The target is a PqqD family protein from Halobacteriovorax, possibly a single domain of it: MSELQINEGLKLQKCDDVVSRKNANDIIVLMKMDDSSSFFKINGVAAEVWDLLSDGKSVKEVLDQLEGEYNVTREVLLGDVSKLITQLVDKNLAVTA

The starting binder is an antibody Fv: VH: EVQLQESGPSLVKPSQTLSLTCSVTGDSDNSDDASWIRKFPGNKLEYMGYISESGSTLYHPSLKSRISITRDTSKNQHYLQLSSVTTEDTATYYCANFLLDYWGEGTLVTVSA VL: DIVLTQSPATLSVTPGDSVSLSCRASQSISDNLHWYQQKSHESPRLLIKYADIRASGIPSRFSGSGSGTDFTLSINSVETEDFGMYFCQQATKFPLTFGGGTKLEIK

Structure prediction before any mutation:
Amino acid sequence: MSELQINEGLKLQKCDDVVSRKNANDIIVLMKMDDSSSFFKINGVAAEVWDLLSDGKSVKEVLDQLEGEYNVTREVLLGDVSKLITQLVDKNLAVTA
Amino acid sequence: EVQLQESGPSLVKPSQTLSLTCSVTGDSDNSDDASWIRKFPGNKLEYMGYISESGSTLYHPSLKSRISITRDTSKNQHYLQLSSVTTEDTATYYCANFLLDYWGEGTLVTVSA
Amino acid sequence: DIVLTQSPATLSVTPGDSVSLSCRASQSISDNLHWYQQKSHESPRLLIKYADIRASGIPSRFSGSGSGTDFTLSINSVETEDFGMYFCQQATKFPLTFGGGTKLEIK
């Protein structure tokens, strides 16, 4: 069981044994390098979130940037970002830093 | 734009090691990792394995005991070695990127006495 | 391994006909199904990714549909350059696997 505490200072790092590639449609594909690896894909706004987090941006910096680009509240964005981070950590694709 | 080109011997004797090179030019984002795929007579395609940017490998379970994928990042080359070949390893061999949207031209390798 | 079964094995048509090629997966792969075309003496060419997204430069007469286990590639009004082999490929789980192919040939 994992418990994840999300705050705006949080940063995320892709696990060293995970391959990440973006295709021409801006879909990001992740695969863990083990014998029974499943492929995980991220698209749309979630792909932008992943790009920013992978660049070393904190949740705060991600929210600050995306809040200016989309017509949604910061609270909705934080919820969506937190859900993505939780999924990535639960699947062992990333760790919090 | 990335370009991949396979090269190596087209004829290999049974029990020997098949050795191929994949040379990558163009987009550097796709030059550090590679997949190897082969197509048998009769049009069956088999994904053989993958080498990541970090040099980690992932191999098809049926090939694990015989396959080795390596690379030389300074030359933008990836290498396939398949040991103890039989006539059943006769196929066209392709290198490709991780997403399989860029493929080399393929090279036919015949295993024959 | 996830097995992909393509049908029919051979499809003989006249240019201008519209056709559908089938791919069935041994377990659900959601929308993680790609289609490739391979003409004689060429490498595979990506046509459709993720069941229904045309790859760059692919004519609109090609379309894909399906999810789960049943997938279809449709070609509306076959042209002479479309004859060749068509393969489906799953991208859900390693090892990546391909279907056995459908040969599209002139009648």
């Amino acid at each position: 069981m994992s418990e994840l505490q999300i705050n705006e200072g949080l940063k995320l790092q892709k696990c060293d044994d995970v391959v990440s590639r973006k295709n021409a449609n801006d879909i990001i594909v992740l695969m863990k390098m083990d014998d029974s690896s499943s492929f995980f894909k991220i698209n749309g706004v979630a792909a932008e979130v992943w790009d920013l987090l992978s660049d070393g941006k904190s949740v705060k910096e991600v929210l600050d940037q995306l809040e200016g680009e989309y017509n949604v509240t910061r609270e909705v964005l934080l919820g969506d970002v937190s859900k993505l981070i939780t999924q990535l950590v639960d699947k062992n694709l990333a760790v919090t830093a | 734009e990335v370009q991949l080109q396979e090269s190596g011997p087209s004829l290999v004797k049974p029990s020997q090691t098949l050795s191929l090179t994949c040379s990558v030019t163009g987009d550097s984002d796709n030059s550090d990792d590679a997949s190897w795929i082969r197509k048998f007579p009769g049009n069956k395609l088999e994904y053989m394995g993958y080498i990541s940017e970090s040099g980690s490998t992932l191999y098809h379970p049926s090939l694990k005991s015989r396959i080795s994928i390596t690379r030389d990042t300074s030359k933008n080359q990836h290498y396939l070695q398949l040991s103890s070949v039989t006539t059943e390893d006769t196929a066209t061999y392709y290198c490709a990127n991780f997403l399989l949207d860029y493929w080399g031209e393929g090279t036919l390798v015949t295993v024959s006495a | 391994d996830i097995v992909l079964t393509q049908s029919p094995a051979t499809l003989s048509v006249t240019p201008g006909d519209s056709v559908s090629l089938s791919c069935r997966a041994s377990q659900s792969i959601s929308d993680n199904l790609h289609w490739y075309q391979q003409k004689s003496h060429e490498s595979p060419r990506l046509l459709i990714k993720y069941a229904d997204i045309r790859a760059s430069g692919i004519p609109s007469r090609f379309s894909g549909s399906g999810s789960g286990t049943d997938f279809t590639l449709s070609i509306n009004s076959v042209e002479t350059e479309d004859f060749g082999m068509y393969f489906c490929q799953q991208a859900t789980k390693f090892p990546l696997t391909f279907g056995g192919g459908t040969k599209l040939e002139i009648k």

The site spans target strands carrying Val19, Arg21, Ile27, Val29, Met31, Phe39 and Lys41, and loops carrying Asp16, Met33 and Asp35. Binder residues take the prefix H: (heavy) or L: (light) and are numbered sequentially along each chain; unprefixed residues belong to the target. All structures and binding outcomes here are computed, and none is measured.

At the start, H:Phe98, H:Leu99 and H:Tyr50 cover the nonpolar face of the strands, while H:Asp33 and H:Glu53 form salt bridges with Arg21. The light chain lies against Ile27, Phe39 and Lys41 and pairs its CDR-L3 backbone with that of Ser37 and Phe39.

Round 1 combines H:p.Glu53Leu with H:p.Phe98Asp, and the variant ranks far worse. No reliable complex is predicted. H:Glu53 in CDR-H2 pairs with Arg21, which leucine cannot do, and H:Phe98 in CDR-H3 lies against Val19, Arg21, Val29, Met31 and Phe39. Burying a carboxylate on that largely nonpolar patch is probably costly, although either mutation could be responsible.

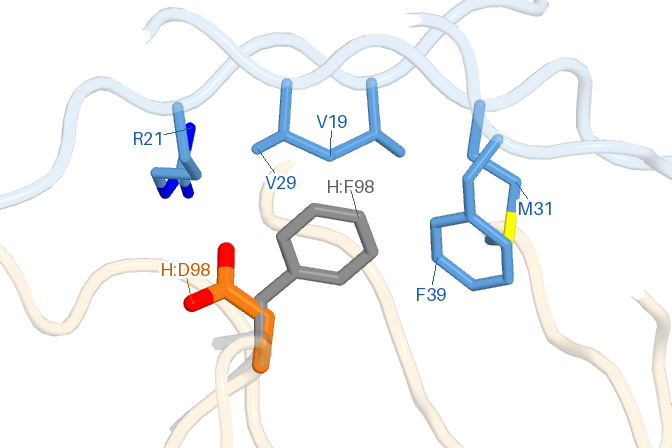
H:p.Phe98Asp, overlaid on the earlier pose near Val19, Arg21, Val29, Met31 and Phe39, with the old side chain gray, the new one orange and target residues blue. Dashes in these pictures mark polar contacts in a single prediction; the text goes by what most predictions agree on, which may be fewer bonds.

In round 2, H:p.Tyr50Trp and H:p.Phe98Gln are predicted to diminish binding sharply. The placement of the Fv is uncertain. Glutamine is uncharged but still lacks the broad nonpolar face of phenylalanine, and tryptophan may crowd the space that H:Tyr50 of CDR-H2 fills beside Val19, Met31 and Met33.

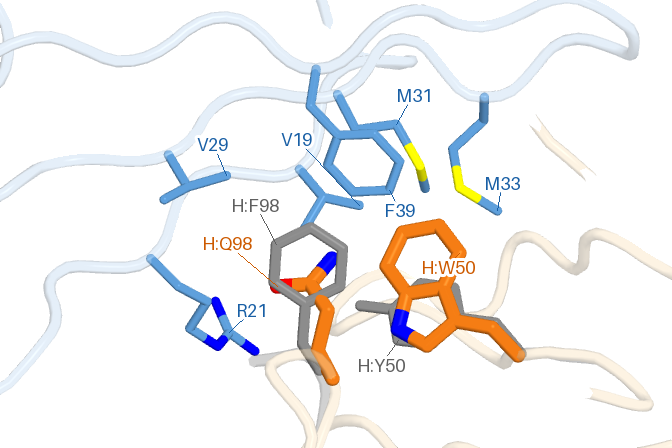
H:p.Tyr50Trp and H:p.Phe98Gln, overlaid on the earlier pose near Val19, Val29, Met31, Met33 and Phe39.

Round 3 introduces L:p.Thr92Tyr and L:p.Leu96Met in CDR-L3, and the ranking is essentially unchanged. L:Tyr92 keeps the main-chain hydrogen bond to Phe39, which needs no particular side chain, and L:Met96 rests against Phe39 as leucine does. H:Leu58 also reaches Met33, without evident benefit. The starting design remains the best design so far.

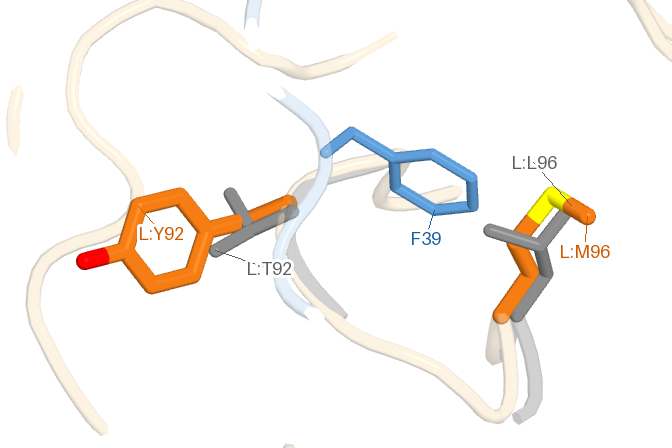
L:p.Thr92Tyr and L:p.Leu96Met beside Phe39.

With H:p.Glu53Asp and H:p.Leu99Tyr, the round 4 variant underperforms in silico. H:Asp53 retains the salt bridge to Arg21 but not the accompanying packing. In CDR-H3, H:Tyr99 keeps the leucine's contacts with Arg21, Asn23 and Val29, adds Lys22, and hydrogen-bonds to the backbone of Arg21 and Ile27. However, H:Phe98 loses Val19, so the larger ring may gain its contacts by displacing its neighbor.

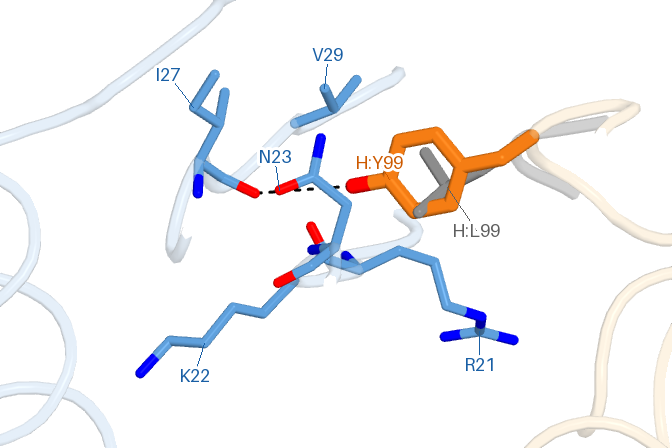
H:p.Leu99Tyr among Arg21, Lys22, Asn23, Ile27 and Val29.

Round 5 makes H:p.Ser52Asn and H:p.Ser54Lys in CDR-H2, and the pair is predicted to boost binding. H:Ser52 only grazes Val19 and Met33, whereas asparagine settles against Met33. H:Ser54 has no lasting partner, whereas the long, cationic lysine reaches Asp16, forming a salt bridge and a hydrogen bond to its backbone. H:Leu58 gains Met33 and L:Phe94 gains Asp35, while H:Glu53 loses its packing against Arg21. Better engagement of the target loops plausibly explains the gain, and both mutations are carried forward.

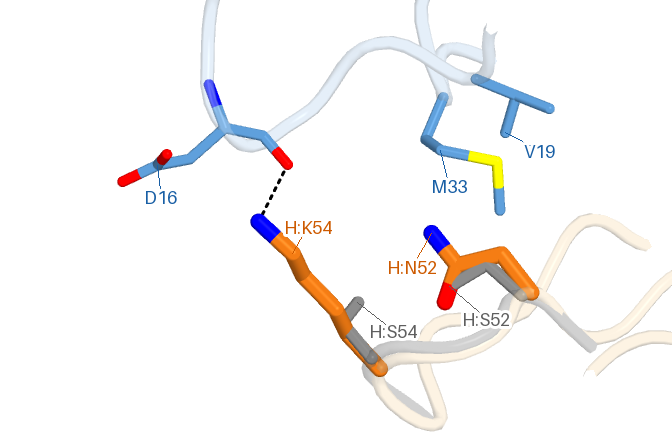
H:p.Ser52Asn and H:p.Ser54Lys near Asp16, Val19 and Met33.

The round 6 mutations, H:p.Asn52Pro and H:p.Leu58Ile, are computed to be strongly unfavorable relative to this best design so far. Proline still meets Met33, but H:Ile58 keeps only Met33 from a leucine footprint that includes Met31, Asp34 and Asp35. H:Lys54 also loses its hydrogen bond to the Asp16 backbone. The constrained backbone of proline may reshape CDR-H2 and shift both positions.

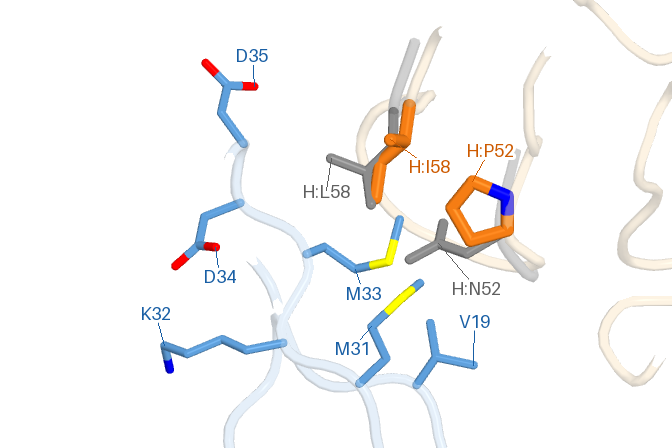
H:p.Asn52Pro and H:p.Leu58Ile beside Val19 and the stretch from Met31 to Asp35.

Round 7 pairs H:p.Asn52Arg with L:p.Lys93Leu, giving what is expected to be a much weaker binder. It has no dependable bound model. Arginine puts bulk and positive charge where asparagine fits against Met33, not far from Arg21. L:Lys93 only brushes Ser36 through Phe39, so a poor fit at H:52 is the more obvious explanation, though it is not isolated.

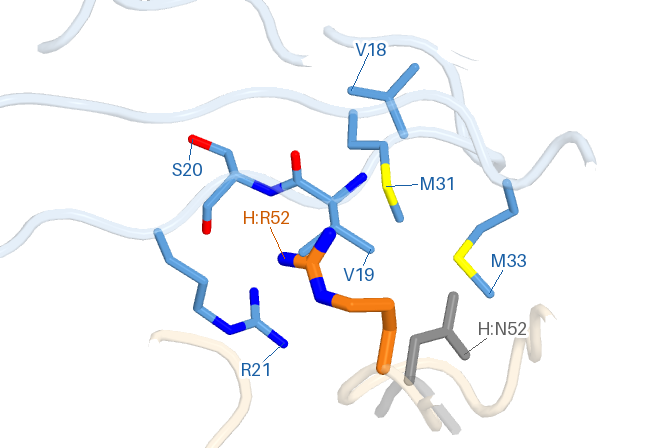
H:p.Asn52Arg, overlaid on the earlier pose near Val19, Arg21, Met31 and Met33.

In round 8, a variant carrying H:p.Asp33Thr and L:p.Leu96Ile ranks far worse. The prediction does not settle on a binding mode. Threonine cannot supply the CDR-H1 salt bridge to Arg21, and isoleucine, which branches closer to the backbone, may meet Phe39 less well than leucine.

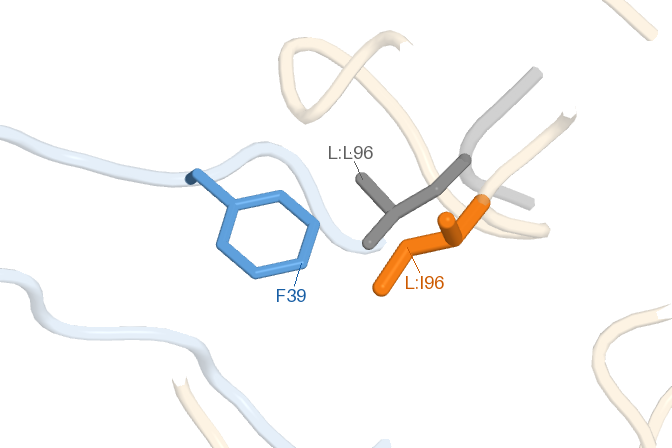
L:p.Leu96Ile beside Phe39.

Round 9 brings H:p.Asp33Glu together with H:p.Leu58Ile, and the result outperforms the best design so far in silico. Glutamate preserves the Arg21 salt bridge with a longer reach. H:Ile58 contacts Met31, Met33 and Asp34, giving up only Asp35. H:Tyr50 exchanges its Met31 contact for a hydrogen bond to Arg21. A better arrangement around the arginine may contribute, but neither mutation can take sole credit. Both are carried forward, and the compatibility of isoleucine here points to proline as the likelier problem in round 6.

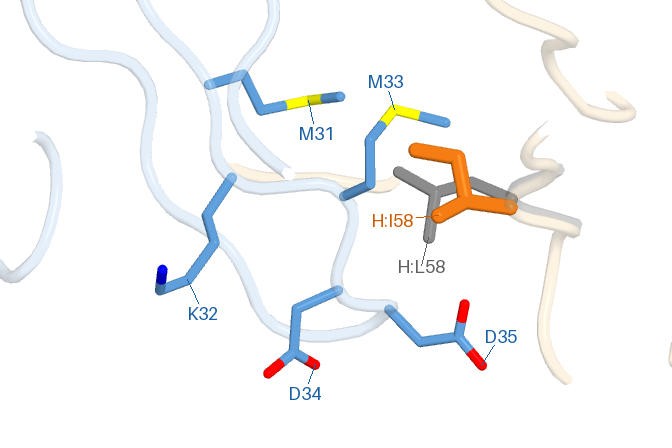
H:p.Leu58Ile beside Met31, Lys32, Met33, Asp34 and Asp35.

H:p.Ser31Pro and L:p.Thr92Asp, tested in round 10, are computed to be about neutral. H:31 in CDR-H1 has no persistent target contact as either residue, and L:Asp92 maintains the main-chain bond to Phe39. The hydrogen bond from H:Tyr50 to Arg21 disappears without apparent cost, suggesting that it is dispensable. Neither mutation is retained.

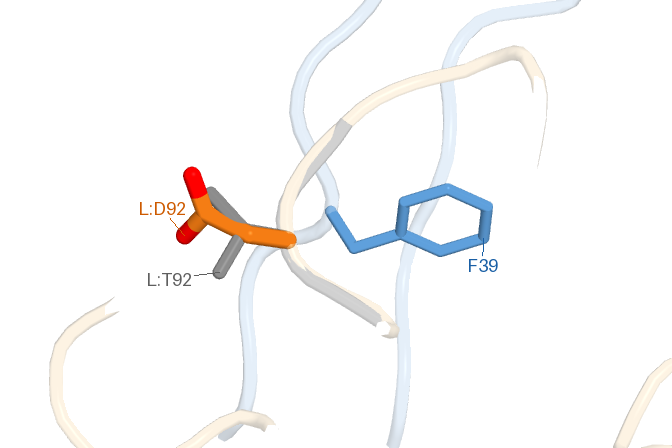
L:p.Thr92Asp beside Phe39.

Round 11 applies H:p.Ser56Glu and L:p.Phe94Tyr, which are predicted to diminish binding. L:Tyr94 preserves both the Asp35 contact and the main-chain bond to Ser37. H:Ser56 skims Met33, and glutamate adds only glancing contact with Asp16 and Asp17. These contacts do not clearly explain the decline, though repulsion from the two aspartates is plausible.

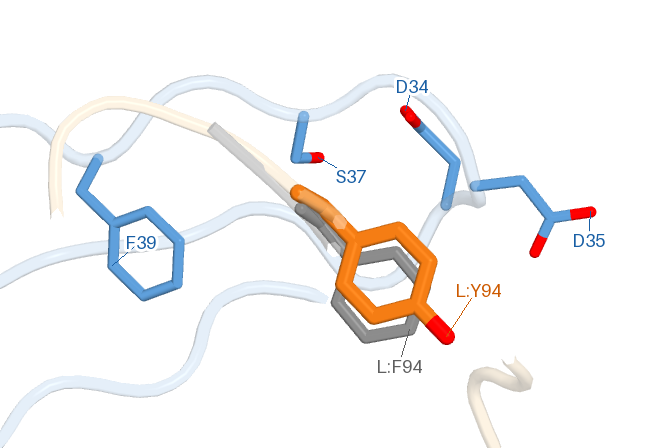
L:p.Phe94Tyr near Asp34, Asp35, Ser37 and Phe39.

In round 12, H:p.Asn52Ser and H:p.Ile58Leu restore two starting residues, and the variant ranks worse. Serine still contacts Met33, and leucine meets Met31, Met33 and Asp34 just as isoleucine does. H:Tyr50 loses its bond to Arg21, but that loss is tolerated in round 10. The result supports H:Asn52 and H:Ile58 as a pair, perhaps through a closer fit that the contacts do not reveal.

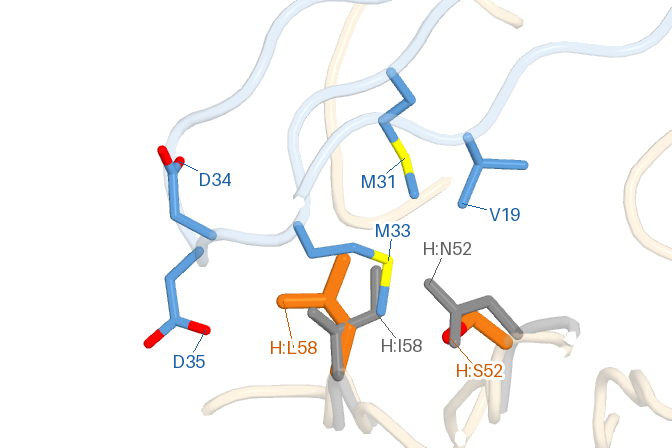
H:p.Asn52Ser and H:p.Ile58Leu near Val19, Met31, Met33, Asp34 and Asp35.

Round 13 joins H:p.Leu99Tyr to L:p.Phe94Asn, and a much weaker binder is expected. No convincing complex emerges. Tyrosine again replaces the compact leucine beside Arg21, Asn23 and Val29, as in round 4. Asparagine could in principle keep the main-chain bond to Ser37, but it removes the ring that lies against Asp35.

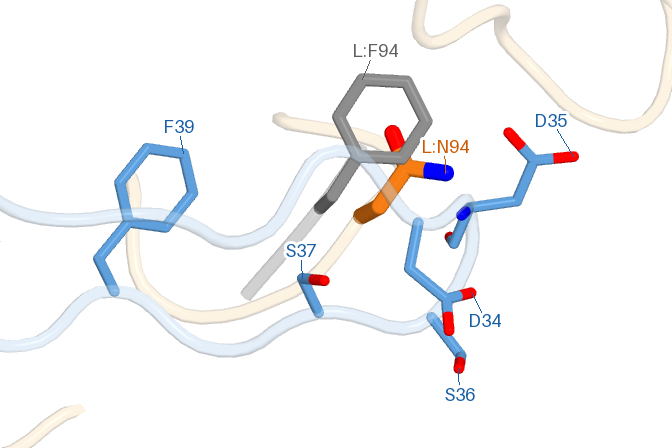
L:p.Phe94Asn, overlaid on the earlier pose near Asp34, Asp35, Ser37 and Phe39.

The round 14 pair, H:p.Glu33Thr and L:p.Tyr50Gln, underperforms by a wide margin in silico. The bound orientation is unresolved. As in round 8, threonine removes a charged partner of Arg21. Glutamine also takes away the CDR-L2 ring that lies against Ile27 and Lys41, so both chains probably lose support.

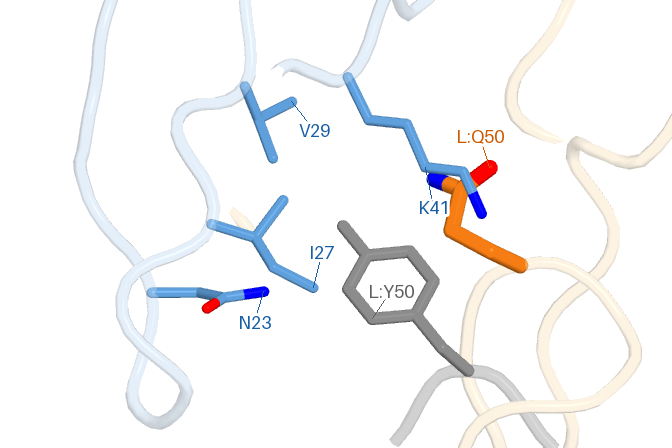
L:p.Tyr50Gln near Asn23, Ile27, Val29 and Lys41.

Round 15 tests H:p.Glu53Asp with L:p.Thr92Ile, and predicted binding stays about level. The shorter acid still pairs with Arg21, L:Ile92 keeps the main-chain bond to Phe39, and H:Tyr50 again lets go of Arg21. Tolerance of H:Asp53 makes H:Tyr99 the likelier liability in round 4, although the backgrounds differ. The round 9 design remains the best design so far.

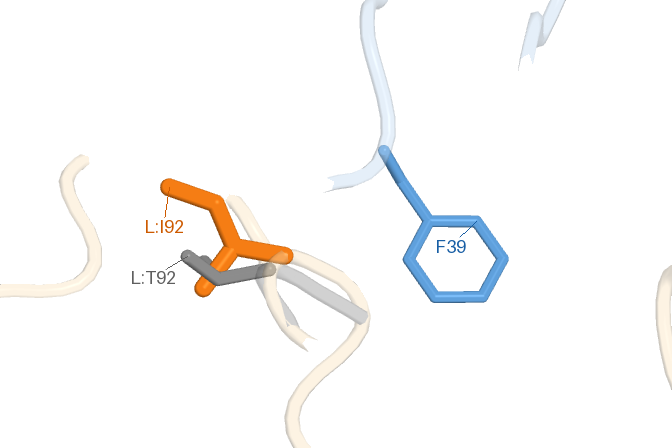
L:p.Thr92Ile beside Phe39.

In round 16, H:p.Asn52Met and H:p.Lys54His are computed to be highly unfavorable. Methionine adds Val19 to the Met33 contact. Histidine keeps the hydrogen bond to the Asp16 backbone and avoids the lysine's close approach to the like-charged Lys14, but it forfeits the Asp16 salt bridge. H:Tyr50 also loses its Arg21 bond, and L:Phe94 leaves Asp35. The added nonpolar contact apparently cannot offset these losses, and methionine may itself be too large.

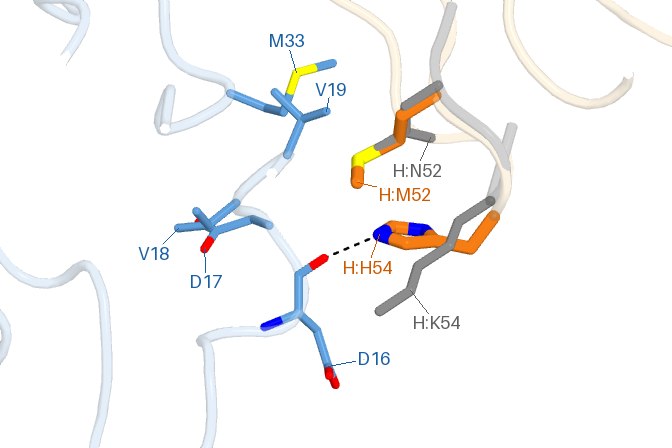
H:p.Asn52Met and H:p.Lys54His near Asp16, Asp17, Val19 and Met33.

Round 17 introduces H:p.Leu99Ile and L:p.Tyr50Thr, with a large predicted drop in binding. The Fv cannot be placed with confidence. Isoleucine preserves hydrophobicity but changes the shape presented to Arg21, Asn23 and Val29, while threonine is probably too short to cover Ile27 and Lys41.

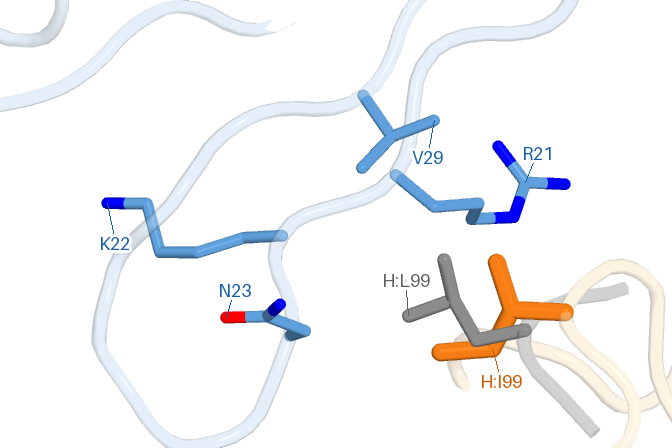
H:p.Leu99Ile near Arg21, Lys22, Asn23 and Val29.

With H:p.Tyr50Glu and L:p.Tyr50Leu, the round 18 variant ranks far worse. It yields no trustworthy bound structure. Glutamate might seem a suitable partner for Arg21, but it replaces a ring that also covers Val19 and Met33, and two acids already serve that arginine. In the light chain, leucine is nonpolar but lacks the flat face that tyrosine offers Ile27 and Lys41.

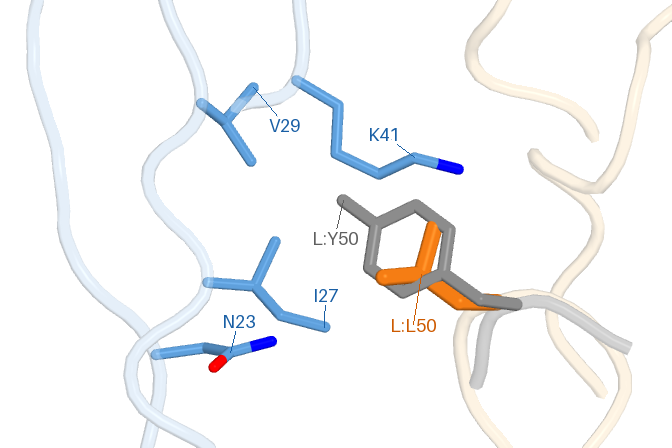
L:p.Tyr50Leu, overlaid on the earlier pose near Asn23, Ile27, Val29 and Lys41.

The best design overall is that of round 9, carrying H:p.Asp33Glu, H:p.Ser52Asn, H:p.Ser54Lys and H:p.Leu58Ile. It ranks far better than the start, and its interface is predicted with moderate confidence.

Its sequence is: VH: EVQLQESGPSLVKPSQTLSLTCSVTGDSDNSDEASWIRKFPGNKLEYMGYINEKGSTIYHPSLKSRISITRDTSKNQHYLQLSSVTTEDTATYYCANFLLDYWGEGTLVTVSA VL: DIVLTQSPATLSVTPGDSVSLSCRASQSISDNLHWYQQKSHESPRLLIKYADIRASGIPSRFSGSGSGTDFTLSINSVETEDFGMYFCQQATKFPLTFGGGTKLEIK

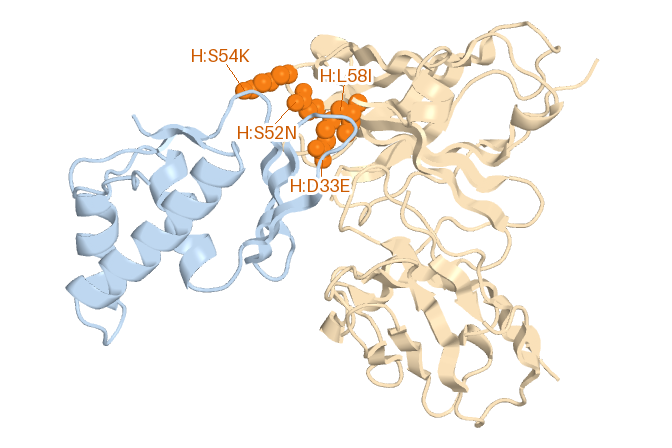
The whole final complex, with the target pale blue, the binder pale orange and side chains that differ from the start as orange spheres.

For this target, the predictions favor a nonpolar center bordered by complementary charges, with the caveat that every mutation is tested as part of a pair. The center consists of H:Phe98 over Val19, Val29, Met31 and Phe39, with H:Leu99 beside it. Tyrosines at H:50 and L:50 cover Val19 and Met33 on one side and Ile27 and Lys41 on the other. Arg21 calls for acids at H:33, where the best design has glutamate, and at H:53, where either acid appears adequate. The target loops favor lysine at H:54 for Asp16, and compact asparagine at H:52 together with isoleucine at H:58 around Met33.

L:Phe94 and leucine, or possibly methionine, at L:96 complete the contact with Asp35 and Phe39. L:92 binds through its main chain and accepts varied side chains. The polar links of H:Lys64 to Asp35, L:Asp31 and L:Asn32 to Lys41, and L:Lys49 to Asn25 are present in both the starting and best designs but are untested.

The predictions argue against polar residues at H:98, replacing H:Leu99 or either position 50 tyrosine, and neutralizing the partners of Arg21 or Asp16. They also disfavor proline or long side chains at H:52 and, more tentatively, an acid at H:56 near Asp16 and Asp17.